Sequence Edits and Predicted Binding of an Antibody Fv to an Arthropod FERM Domain-Containing Protein

The most distinctive residue of this binding site is a phenylalanine held in a loop between an asparagine and a proline, an aromatic side chain in a stretch that otherwise offers mostly small, polar and acidic groups. The target is a FERM domain-containing protein from an arthropod, and the binder is an antibody Fv with a heavy chain (HC) and a light chain (LC). Structures and outcomes alike are computed, not measured, so nothing here should be taken as an experimental result.

Target sequence: MSPEESKVNFLKVIFKWATFGSAFFEVKQTTDPNFPEELLIAINKHGVSLIDPSSKDILVTHPFTRISNWSSGNTYFHMTIGNLVRGNKLLCETPLGYKMDDLLTSYISLMLSNMNKQRTIRVKQ

Starting Fv, the first parent sequence: VH: QVQLQQSGTELKKPGASVKISCKATGYTYKNNWFEWIKQRPGHGLEWIGEIYIDYGYINYNENFKGKATFTANTSSNTVYMQLSSLTSEDSAVYYCARPGPRIRLGYWGQGTLVTVSA VL: DIVMTQSQKFMSTSVGDRVSVTCKASQNVFKLLAWYQEKPGQSPKTLIYSASSRHSGVPDRFTGSASGTDFTLTITNVQSEDLAEYFCQQQLETPYTFGGGTKLEIK

Modelled complex:
Amino acid sequence: MSPEESKVNFLKVIFKWATFGSAFFEVKQTTDPNFPEELLIAINKHGVSLIDPSSKDILVTHPFTRISNWSSGNTYFHMTIGNLVRGNKLLCETPLGYKMDDLLTSYISLMLSNMNKQRTIRVKQ
Amino acid sequence: QVQLQQSGTELKKPGASVKISCKATGYTYKNNWFEWIKQRPGHGLEWIGEIYIDYGYINYNENFKGKATFTANTSSNTVYMQLSSLTSEDSAVYYCARPGPRIRLGYWGQGTLVTVSA
Amino acid sequence: DIVMTQSQKFMSTSVGDRVSVTCKASQNVFKLLAWYQEKPGQSPKTLIYSASSRHSGVPDRFTGSASGTDFTLTITNVQSEDLAEYFCQQQLETPYTFGGGTKLEIK
């Protein structure tokens, strides 16, 4: 699904689709000023969505191909969006950093596996 | 009251360098980004880059890589931008800015005029 | 880099009018777009963040809206103090590029 959404009705449909089957994480962050300090993060097969928890607006959805780095600890989850060096850094305070890391790692691994299968099929055809 | 105080007007010859400072006072939002913006007459605004003081993350606009260099003094909430190998195209007003909540360029410095002429 | 295009470089209007300043992004930037006002002799200031949210102290007559990659700053009941240059900026990814600006002249 293209993230090119331009109408209120289309956004309502895309919100439900974008969050279907998501794990949701309430985090705190101050590293990206474009987003509220209390931020809702949804992780699903489509990517990572940053959501305003008060309005439930999806502010951005990053496909996994745009996530260049991530790390976690007991009190945090960190990711870089875009270029590995110049990309936007998001440092989140959360007790669930390892769970976010495991889930993101799982989805990215699945994405890479599916891309390899598709490439193999195309070569044989 | 939040204030971003920039260093004063600079008159330079081609080939020289200049170092512009920006000091934040009264800033209470928990965000360590400083942003740099260039404004040439007739050319609008151009994002130069940003530095996150404490961690030292730096992002440059590719157009300014090698031209601009950011440094910081974290203890004084002061950042610096050095412009090297000045040409007439570097003549501009340079702004620093800092975020407010939800607003990346929430607070702006007064601007520093740099004039490069033979 | 994401290119932000403000196709109208100069606009002229009268007090009391409604005017719209447009900005087009070269790709989807979601709601991560800001509008700035730069009055003569002053530093720029933010009017709109997140495409449609007014910054504190900005009058109701300033409204931001979006349709896909097309963004609009609408000023209703234009006042003489609205004489300024208006810039859009995408804030999705670095470099955080600006539009070329639109100078609004008030007759």

Numbering runs sequentially along each chain. The phenylalanine is F35, in the target loop T30 to E37. In the starting model, HC R102 in CDR-H3 packs on F35 and P36, hydrogen-bonds to the backbone of N34 and forms a salt bridge with D52, while HC R104 pairs with D32. CDR-H1 meets T30 and T31. LC L32 packs on F35 and V60, and LC E93 forms a salt bridge with R66. Beyond the loop, strand residues L59 to H62 and N88 to L91 complete the site.

1. The first variant carries LC Q91T, in CDR-L3. Q91 packs on target N34 and makes a backbone hydrogen bond to it. The edit is predicted to boost binding, and T91 enters the parent sequence. T91 keeps the backbone hydrogen bond and adds one from its side chain to N34, while LC L32 shifts its packing from V60 to N34. A likely reason is that the small hydroxyl side chain satisfies the polar N34 better than the longer amide does.

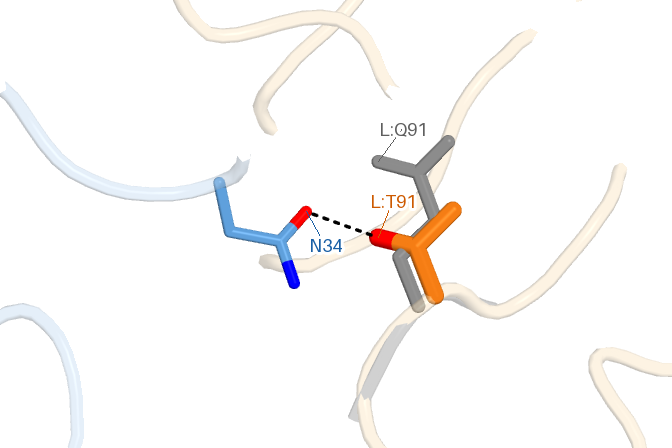
Close-up of LC Q91T with target residue N34; the old side chain is gray, the new one orange and the target blue. Dashes in these pictures mark polar contacts in a single prediction; some don't hold up in repeat predictions, and the text doesn't count them.

2. The next variant combines HC Y57W + HC P101Y + LC L32W + LC Y96R. In the parent sequence, Y57 packs on target K89, P101 lies at the edge of P33, L32 packs on N34 and F35, and Y96 hydrogen-bonds to N88. Predicted binding is essentially unchanged, and the parent sequence stays as it was. W57 spreads over T31, H78, K89 and L91, Y101 packs on P36 and its side chain hydrogen-bonds to the backbone of E37, W32 adds packing and a hydrogen bond at L59, and R96 keeps the bond to N88. However, HC R102 loses its salt bridge with D52, which may offset some of these gains; the four edits cannot be separated.

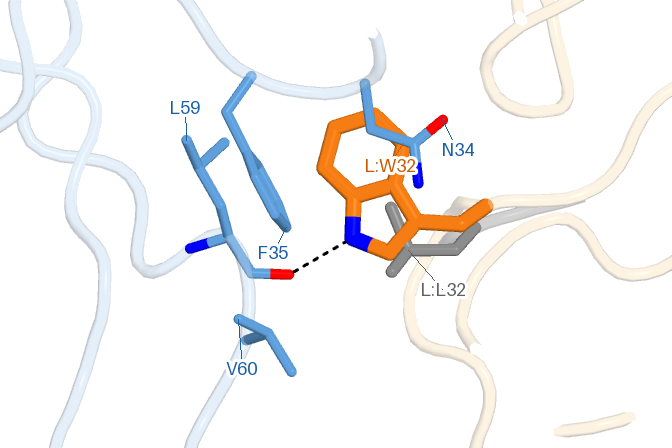
Close-up of LC L32W with target residues N34, F35, L59 and V60.

3. LC L32K is now tried alone. L32, in CDR-L1, packs on target N34 and F35. The variant is predicted to diminish binding severely, and L32 is retained. The model gives no reliable placement for K32, so its contacts cannot be described. The probable cause is the exchange of a nonpolar side chain for a charged one beside the aromatic F35.

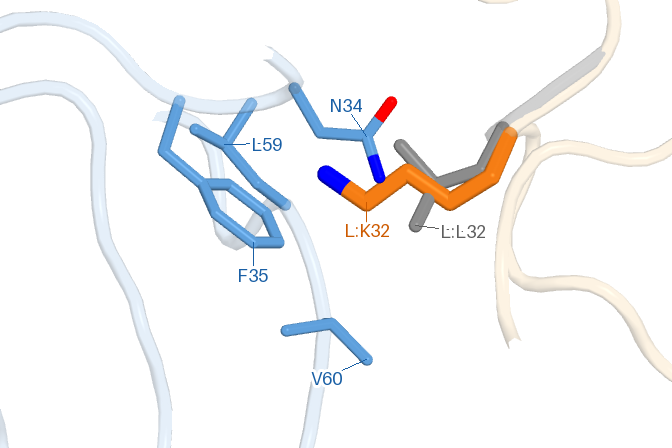
Close-up of LC L32K, laid onto the parent's pose, with target residues N34, F35, L59 and V60.

4. HC P101L changes a CDR-H3 residue that only grazes target P33. Binding is predicted to diminish, so P101 stays in the parent sequence. L101 has no steady contact with the target, and no other contact changes. The loss of a marginal contact hardly accounts for the result, which the model leaves unexplained.

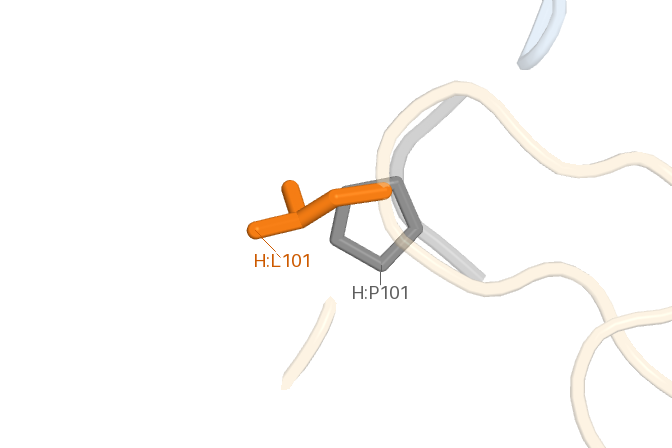
Close-up of HC P101L, with no target residue close enough to be drawn.

5. HC I103W places a large aromatic side chain two positions further along CDR-H3, where I103 sits at the margin of target P33. This edit, too, is predicted to diminish binding and is not kept. W103 remains at the margin of P33, and LC K31 even gains a salt bridge with D57. The contacts therefore do not explain the loss; the added bulk may simply find no useful surface here.

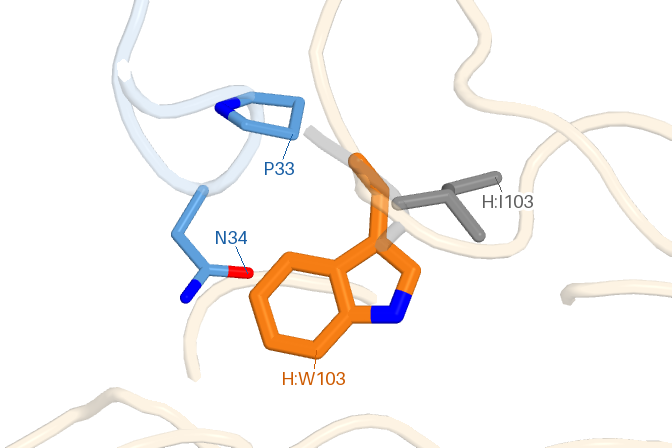
Close-up of HC I103W with target residues P33 and N34.

6. Four edits come together: HC Y57D + HC G100A + HC R104S + LC F30Y. Y57 packs on target K89, G100 is marginal to P33, R104 packs on P33 and forms a salt bridge with D32, and F30 packs on V60 and T61. The variant is predicted to diminish binding by a large margin, and the parent sequence is unchanged. None of the four new residues has a dependable modelled position. Removing the positive charge opposite D32 is a plausible contributor, but no edit can be blamed individually.

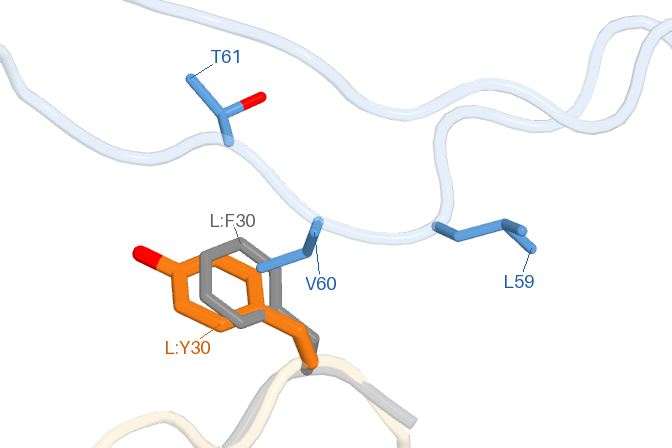
Close-up of LC F30Y, laid onto the parent's pose, with target residues L59, V60 and T61.

7. HC Y57W + HC G100N pairs a CDR-H2 edit with one in CDR-H3. Y57 packs on target K89, and G100 lies at the edge of P33. Together they are predicted to boost binding, and both join the parent sequence. W57 packs on T31 as well as K89, whereas N100 stays marginal to P33. Neighboring HC Y29, Y52 and Y55 gain packing on T30, T31 and L91, respectively. The larger aromatic surface of W57 may help, although this pair alone does not separate the two edits.

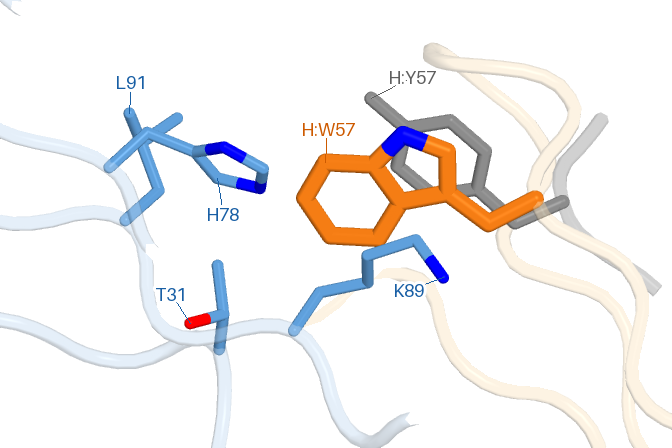
Close-up of HC Y57W with target residues T31, H78, K89 and L91.

8. The variant HC Y55D + HC R102W + LC T91S + LC P95E alters both chains. Y55 packs on target L91; R102 hydrogen-bonds to P33 and N34 and packs on F35 and P36; T91 hydrogen-bonds to N34; P95 is peripheral to R86. A large loss of binding is predicted, and all four edits are dropped. The model cannot place the new side chains with confidence. Losing the positive charge and hydrogen bonding of R102 may contribute, but the edits remain confounded.

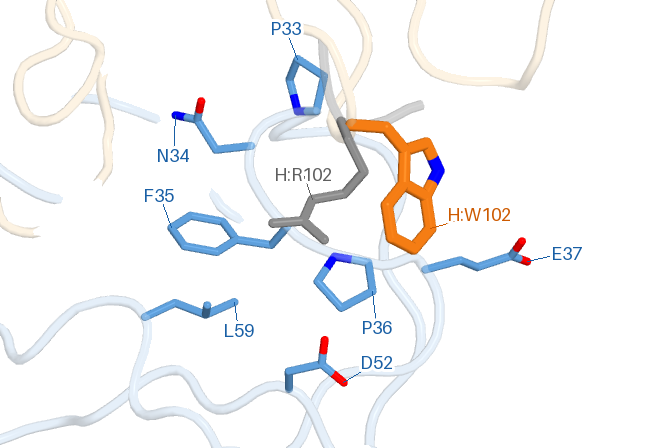
Close-up of HC R102W, laid onto the parent's pose, with target residues P33, N34, F35, P36, E37, D52 and L59.

9. HC W57Y returns one position to tyrosine while N100 remains. W57 packs on target T31 and K89. Reverting it is predicted to diminish binding sharply, so W57 stays. Y57 reaches only K89; HC Y52 and Y55 lose their packing on T31 and L91, and LC T94 loses a hydrogen bond to the backbone of R86. New backbone hydrogen bonds from HC I103 to P33 and LC K31 to L59 do not compensate. This single edit isolates the value of tryptophan in this context, probably through its larger aromatic surface.

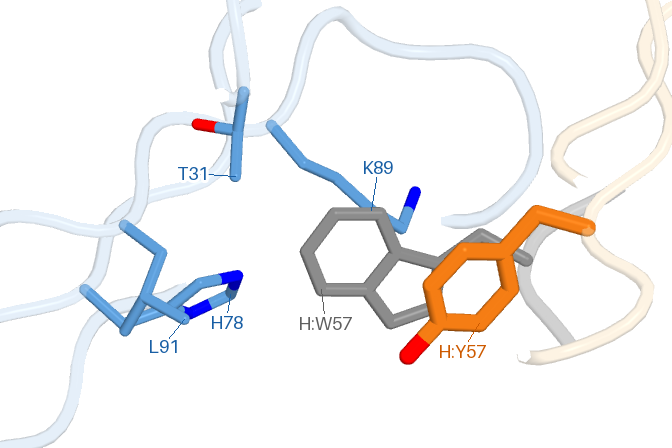
Close-up of HC W57Y with target residues T31, H78, K89 and L91.

10. HC N31I + HC W33I + HC I103V + LC F30Y reshapes CDR-H1 and touches two other loops. The side chains of N31 and W33 hydrogen-bond to the backbones of target T30 and T31, I103 is marginal to P33, and F30 packs on V60. The combination is predicted to boost binding, and all four edits enter the parent sequence. I31 packs on T30, T31, D32 and P33, and I33 packs on P33. Y30 covers L59, V60 and T61 and adds a side-chain hydrogen bond to the backbone of T61. HC K30 gains a salt bridge with E37. Broader nonpolar contact around P33 is a likely factor, but the individual shares are unknown.

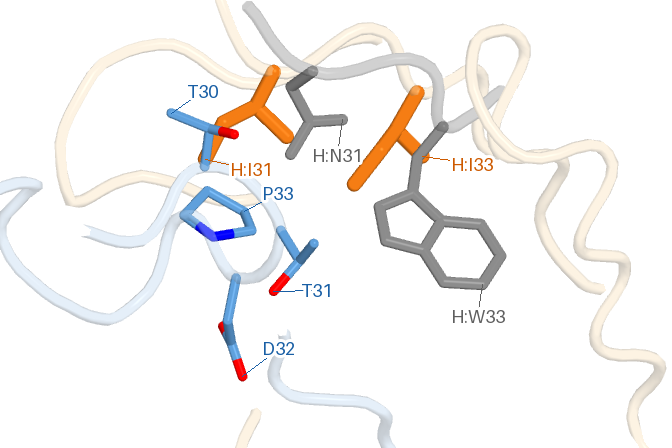
Close-up of HC N31I and HC W33I with target residues T30, T31, D32 and P33.

11. LC L92Q tests a CDR-L3 residue lying at the fringe of target V60, H62 and N88. The variant is predicted to diminish binding, and L92 is kept. Q92 makes a backbone hydrogen bond to N88, but LC T94 loses its own, so the exchange brings no net gain there. A polar side chain may also suit the neighborhood of V60 less well than leucine.

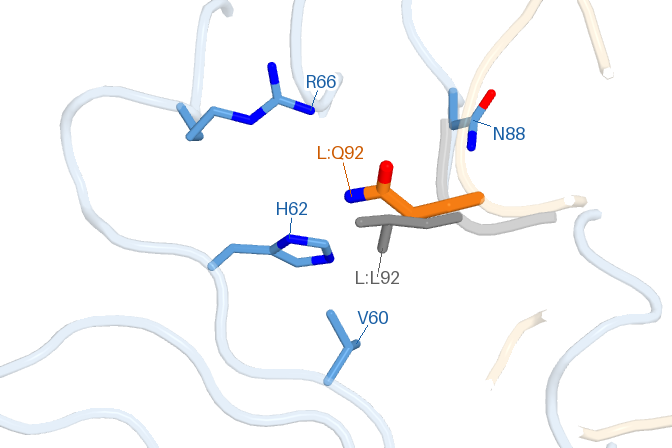
Close-up of LC L92Q with target residues V60, H62, R66 and N88.

12. LC Y30D + LC E93I moves an acidic group from one light-chain loop to another. Y30 packs on target L59, V60 and T61 and hydrogen-bonds to the backbone of T61; E93 forms a salt bridge with R66. No clear change in binding is predicted, and the parent sequence stands. D30 takes over the salt bridge with R66, retaining V60 and the T61 bond, while I93 packs on R66. HC R102 loses its salt bridge with D52. The preserved charge pairing at R66 may help explain the near-even result.

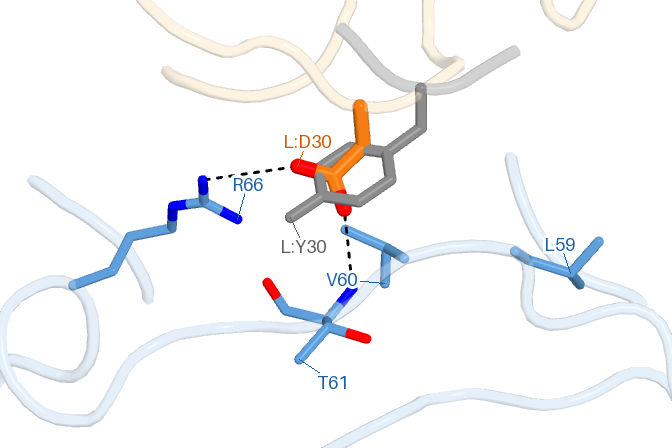
Close-up of LC Y30D with target residues L59, V60, T61 and R66.

13. HC W57Y + LC Y30E + LC L32F + LC T91H changes four contacting residues. W57 packs on target T31 and K89, Y30 on L59, V60 and T61, and L32 on N34 and F35, while T91 makes two hydrogen bonds to N34. Binding is predicted to fall heavily, and none of the edits is carried forward. Y57 only skims K89, E30 retains V60 alone, F32 adds V60, and H91 keeps just its backbone bond to N34. The smaller aromatic surface at HC 57 is a likely contributor, given the isolated reversal in paragraph 9, but the other shares stay unresolved.

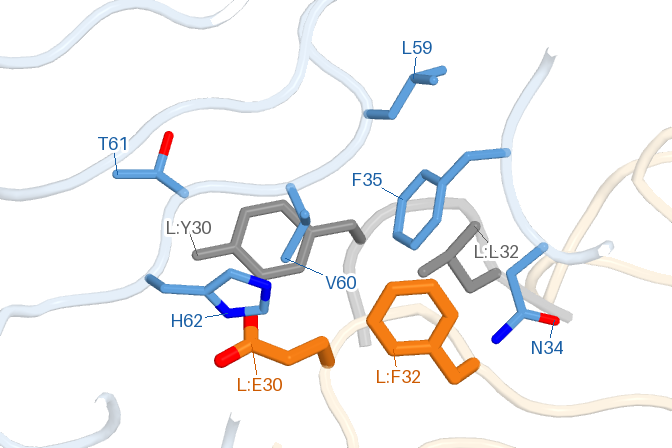
Close-up of LC L32F and LC Y30E with target residues N34, F35, L59, V60, T61 and H62.

14. HC Y55L + LC Y30S removes two aromatic side chains. Y55 packs on target T31 and L91, and Y30 packs on L59, V60 and T61 with a hydrogen bond to the T61 backbone. The pair is predicted to diminish binding, so both tyrosines remain. L55 is left at the edge of T31 and S30 at the edge of V60, and HC R102 loses its salt bridge with D52. Reduced aromatic surface is a reasonable explanation, though it cannot be assigned to one site.

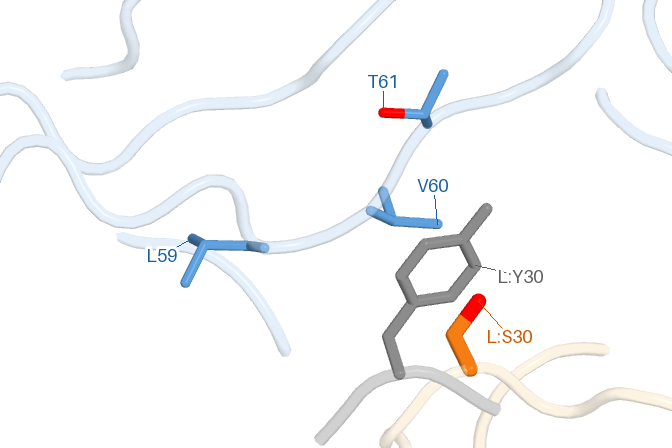
Close-up of LC Y30S with target residues L59, V60 and T61.

15. HC Y52Q replaces a CDR-H2 tyrosine that packs on target T31. The prediction is nearly level with the parent sequence, which keeps Y52. Q52 merely skirts T30, and HC I33 loses its packing on P33. The aromatic contact of Y52 therefore appears to contribute little by itself.

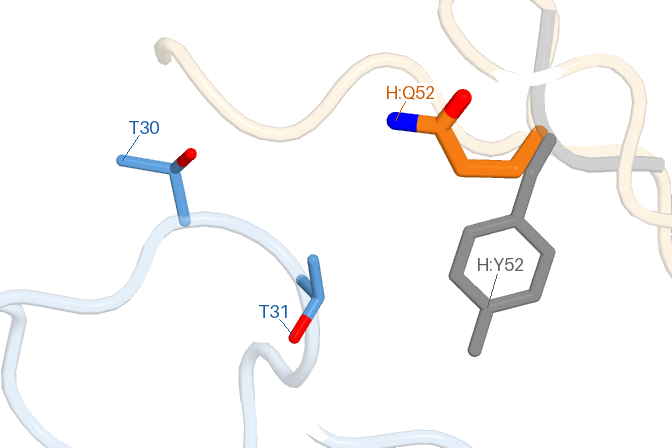
Close-up of HC Y52Q with target residues T30 and T31.

16. LC Y30H + LC T91S edits two light-chain loops. Y30 packs on target L59, V60 and T61 and hydrogen-bonds to the T61 backbone; T91 makes two hydrogen bonds to N34. The variant is predicted to diminish binding, and the parent sequence remains in place. S91 preserves both bonds to N34, but H30 packs only on V60, and HC R102 loses P36 and D52. The smaller, more polar ring of histidine may cover the strand less well, although the pair does not isolate this effect.

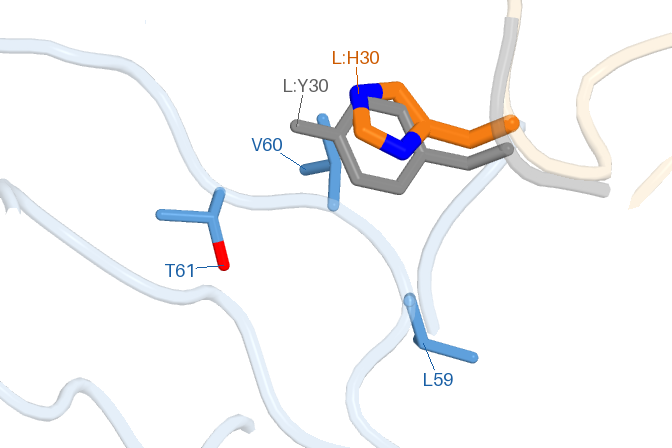
Close-up of LC Y30H with target residues L59, V60 and T61.

The best design overall is the variant of paragraph 10. It combines LC Q91T, HC Y57W + HC G100N, and HC N31I + HC W33I + HC I103V + LC F30Y, and its predicted improvement over the starting Fv is large.

Final Fv: VH: QVQLQQSGTELKKPGASVKISCKATGYTYKINIFEWIKQRPGHGLEWIGEIYIDYGWINYNENFKGKATFTANTSSNTVYMQLSSLTSEDSAVYYCARPNPRVRLGYWGQGTLVTVSA VL: DIVMTQSQKFMSTSVGDRVSVTCKASQNVYKLLAWYQEKPGQSPKTLIYSASSRHSGVPDRFTGSASGTDFTLTITNVQSEDLAEYFCQQTLETPYTFGGGTKLEIK

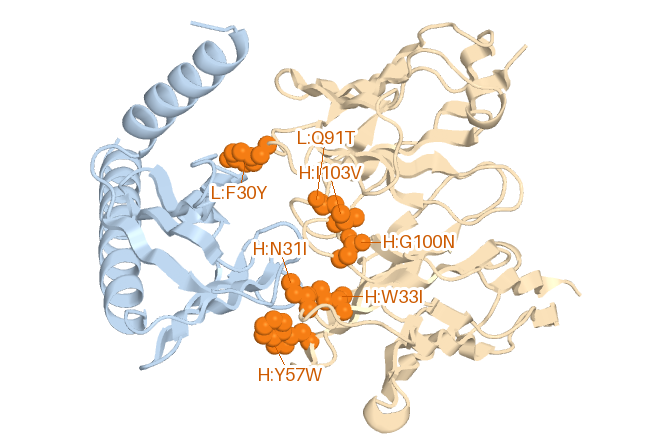
The whole final complex, with the target pale blue, the binder pale orange and the side chains that differ from the start shown as orange spheres.

What this target wants from a binder

The predictions favor a broad aromatic side chain at HC 57, where tryptophan covers T31 and K89; its single reversal to tyrosine gives the clearest evidence. At LC 32 they favor a nonpolar residue beside N34 and F35 and strongly disfavor lysine. At LC 91, threonine is preferred to glutamine for hydrogen bonding to N34; serine keeps those bonds, but was tried only in company.

Other lessons are less certain. Isoleucines at HC 31 and 33 suit the T30 to P33 stretch in the model, and tyrosine at LC 30 suits L59 to T61, but these arrived together. Aspartate at LC 30 can replace E93 as the partner of R66 without clear predicted loss. Arginines at HC 102 and 104 complement D52 and D32, and HC Y55 reaches T31 and L91; their replacements fared badly only in combinations. HC Y52 looks tolerant.

The predictions advise against leucine at HC 101, tryptophan at HC 103 and glutamine at LC 92, even though contacts at these positions are slight. A sound starting point is therefore to keep nonpolar and aromatic cover over the loop and strands, hold opposite charges near D32, D52 and R66, and change peripheral positions cautiously.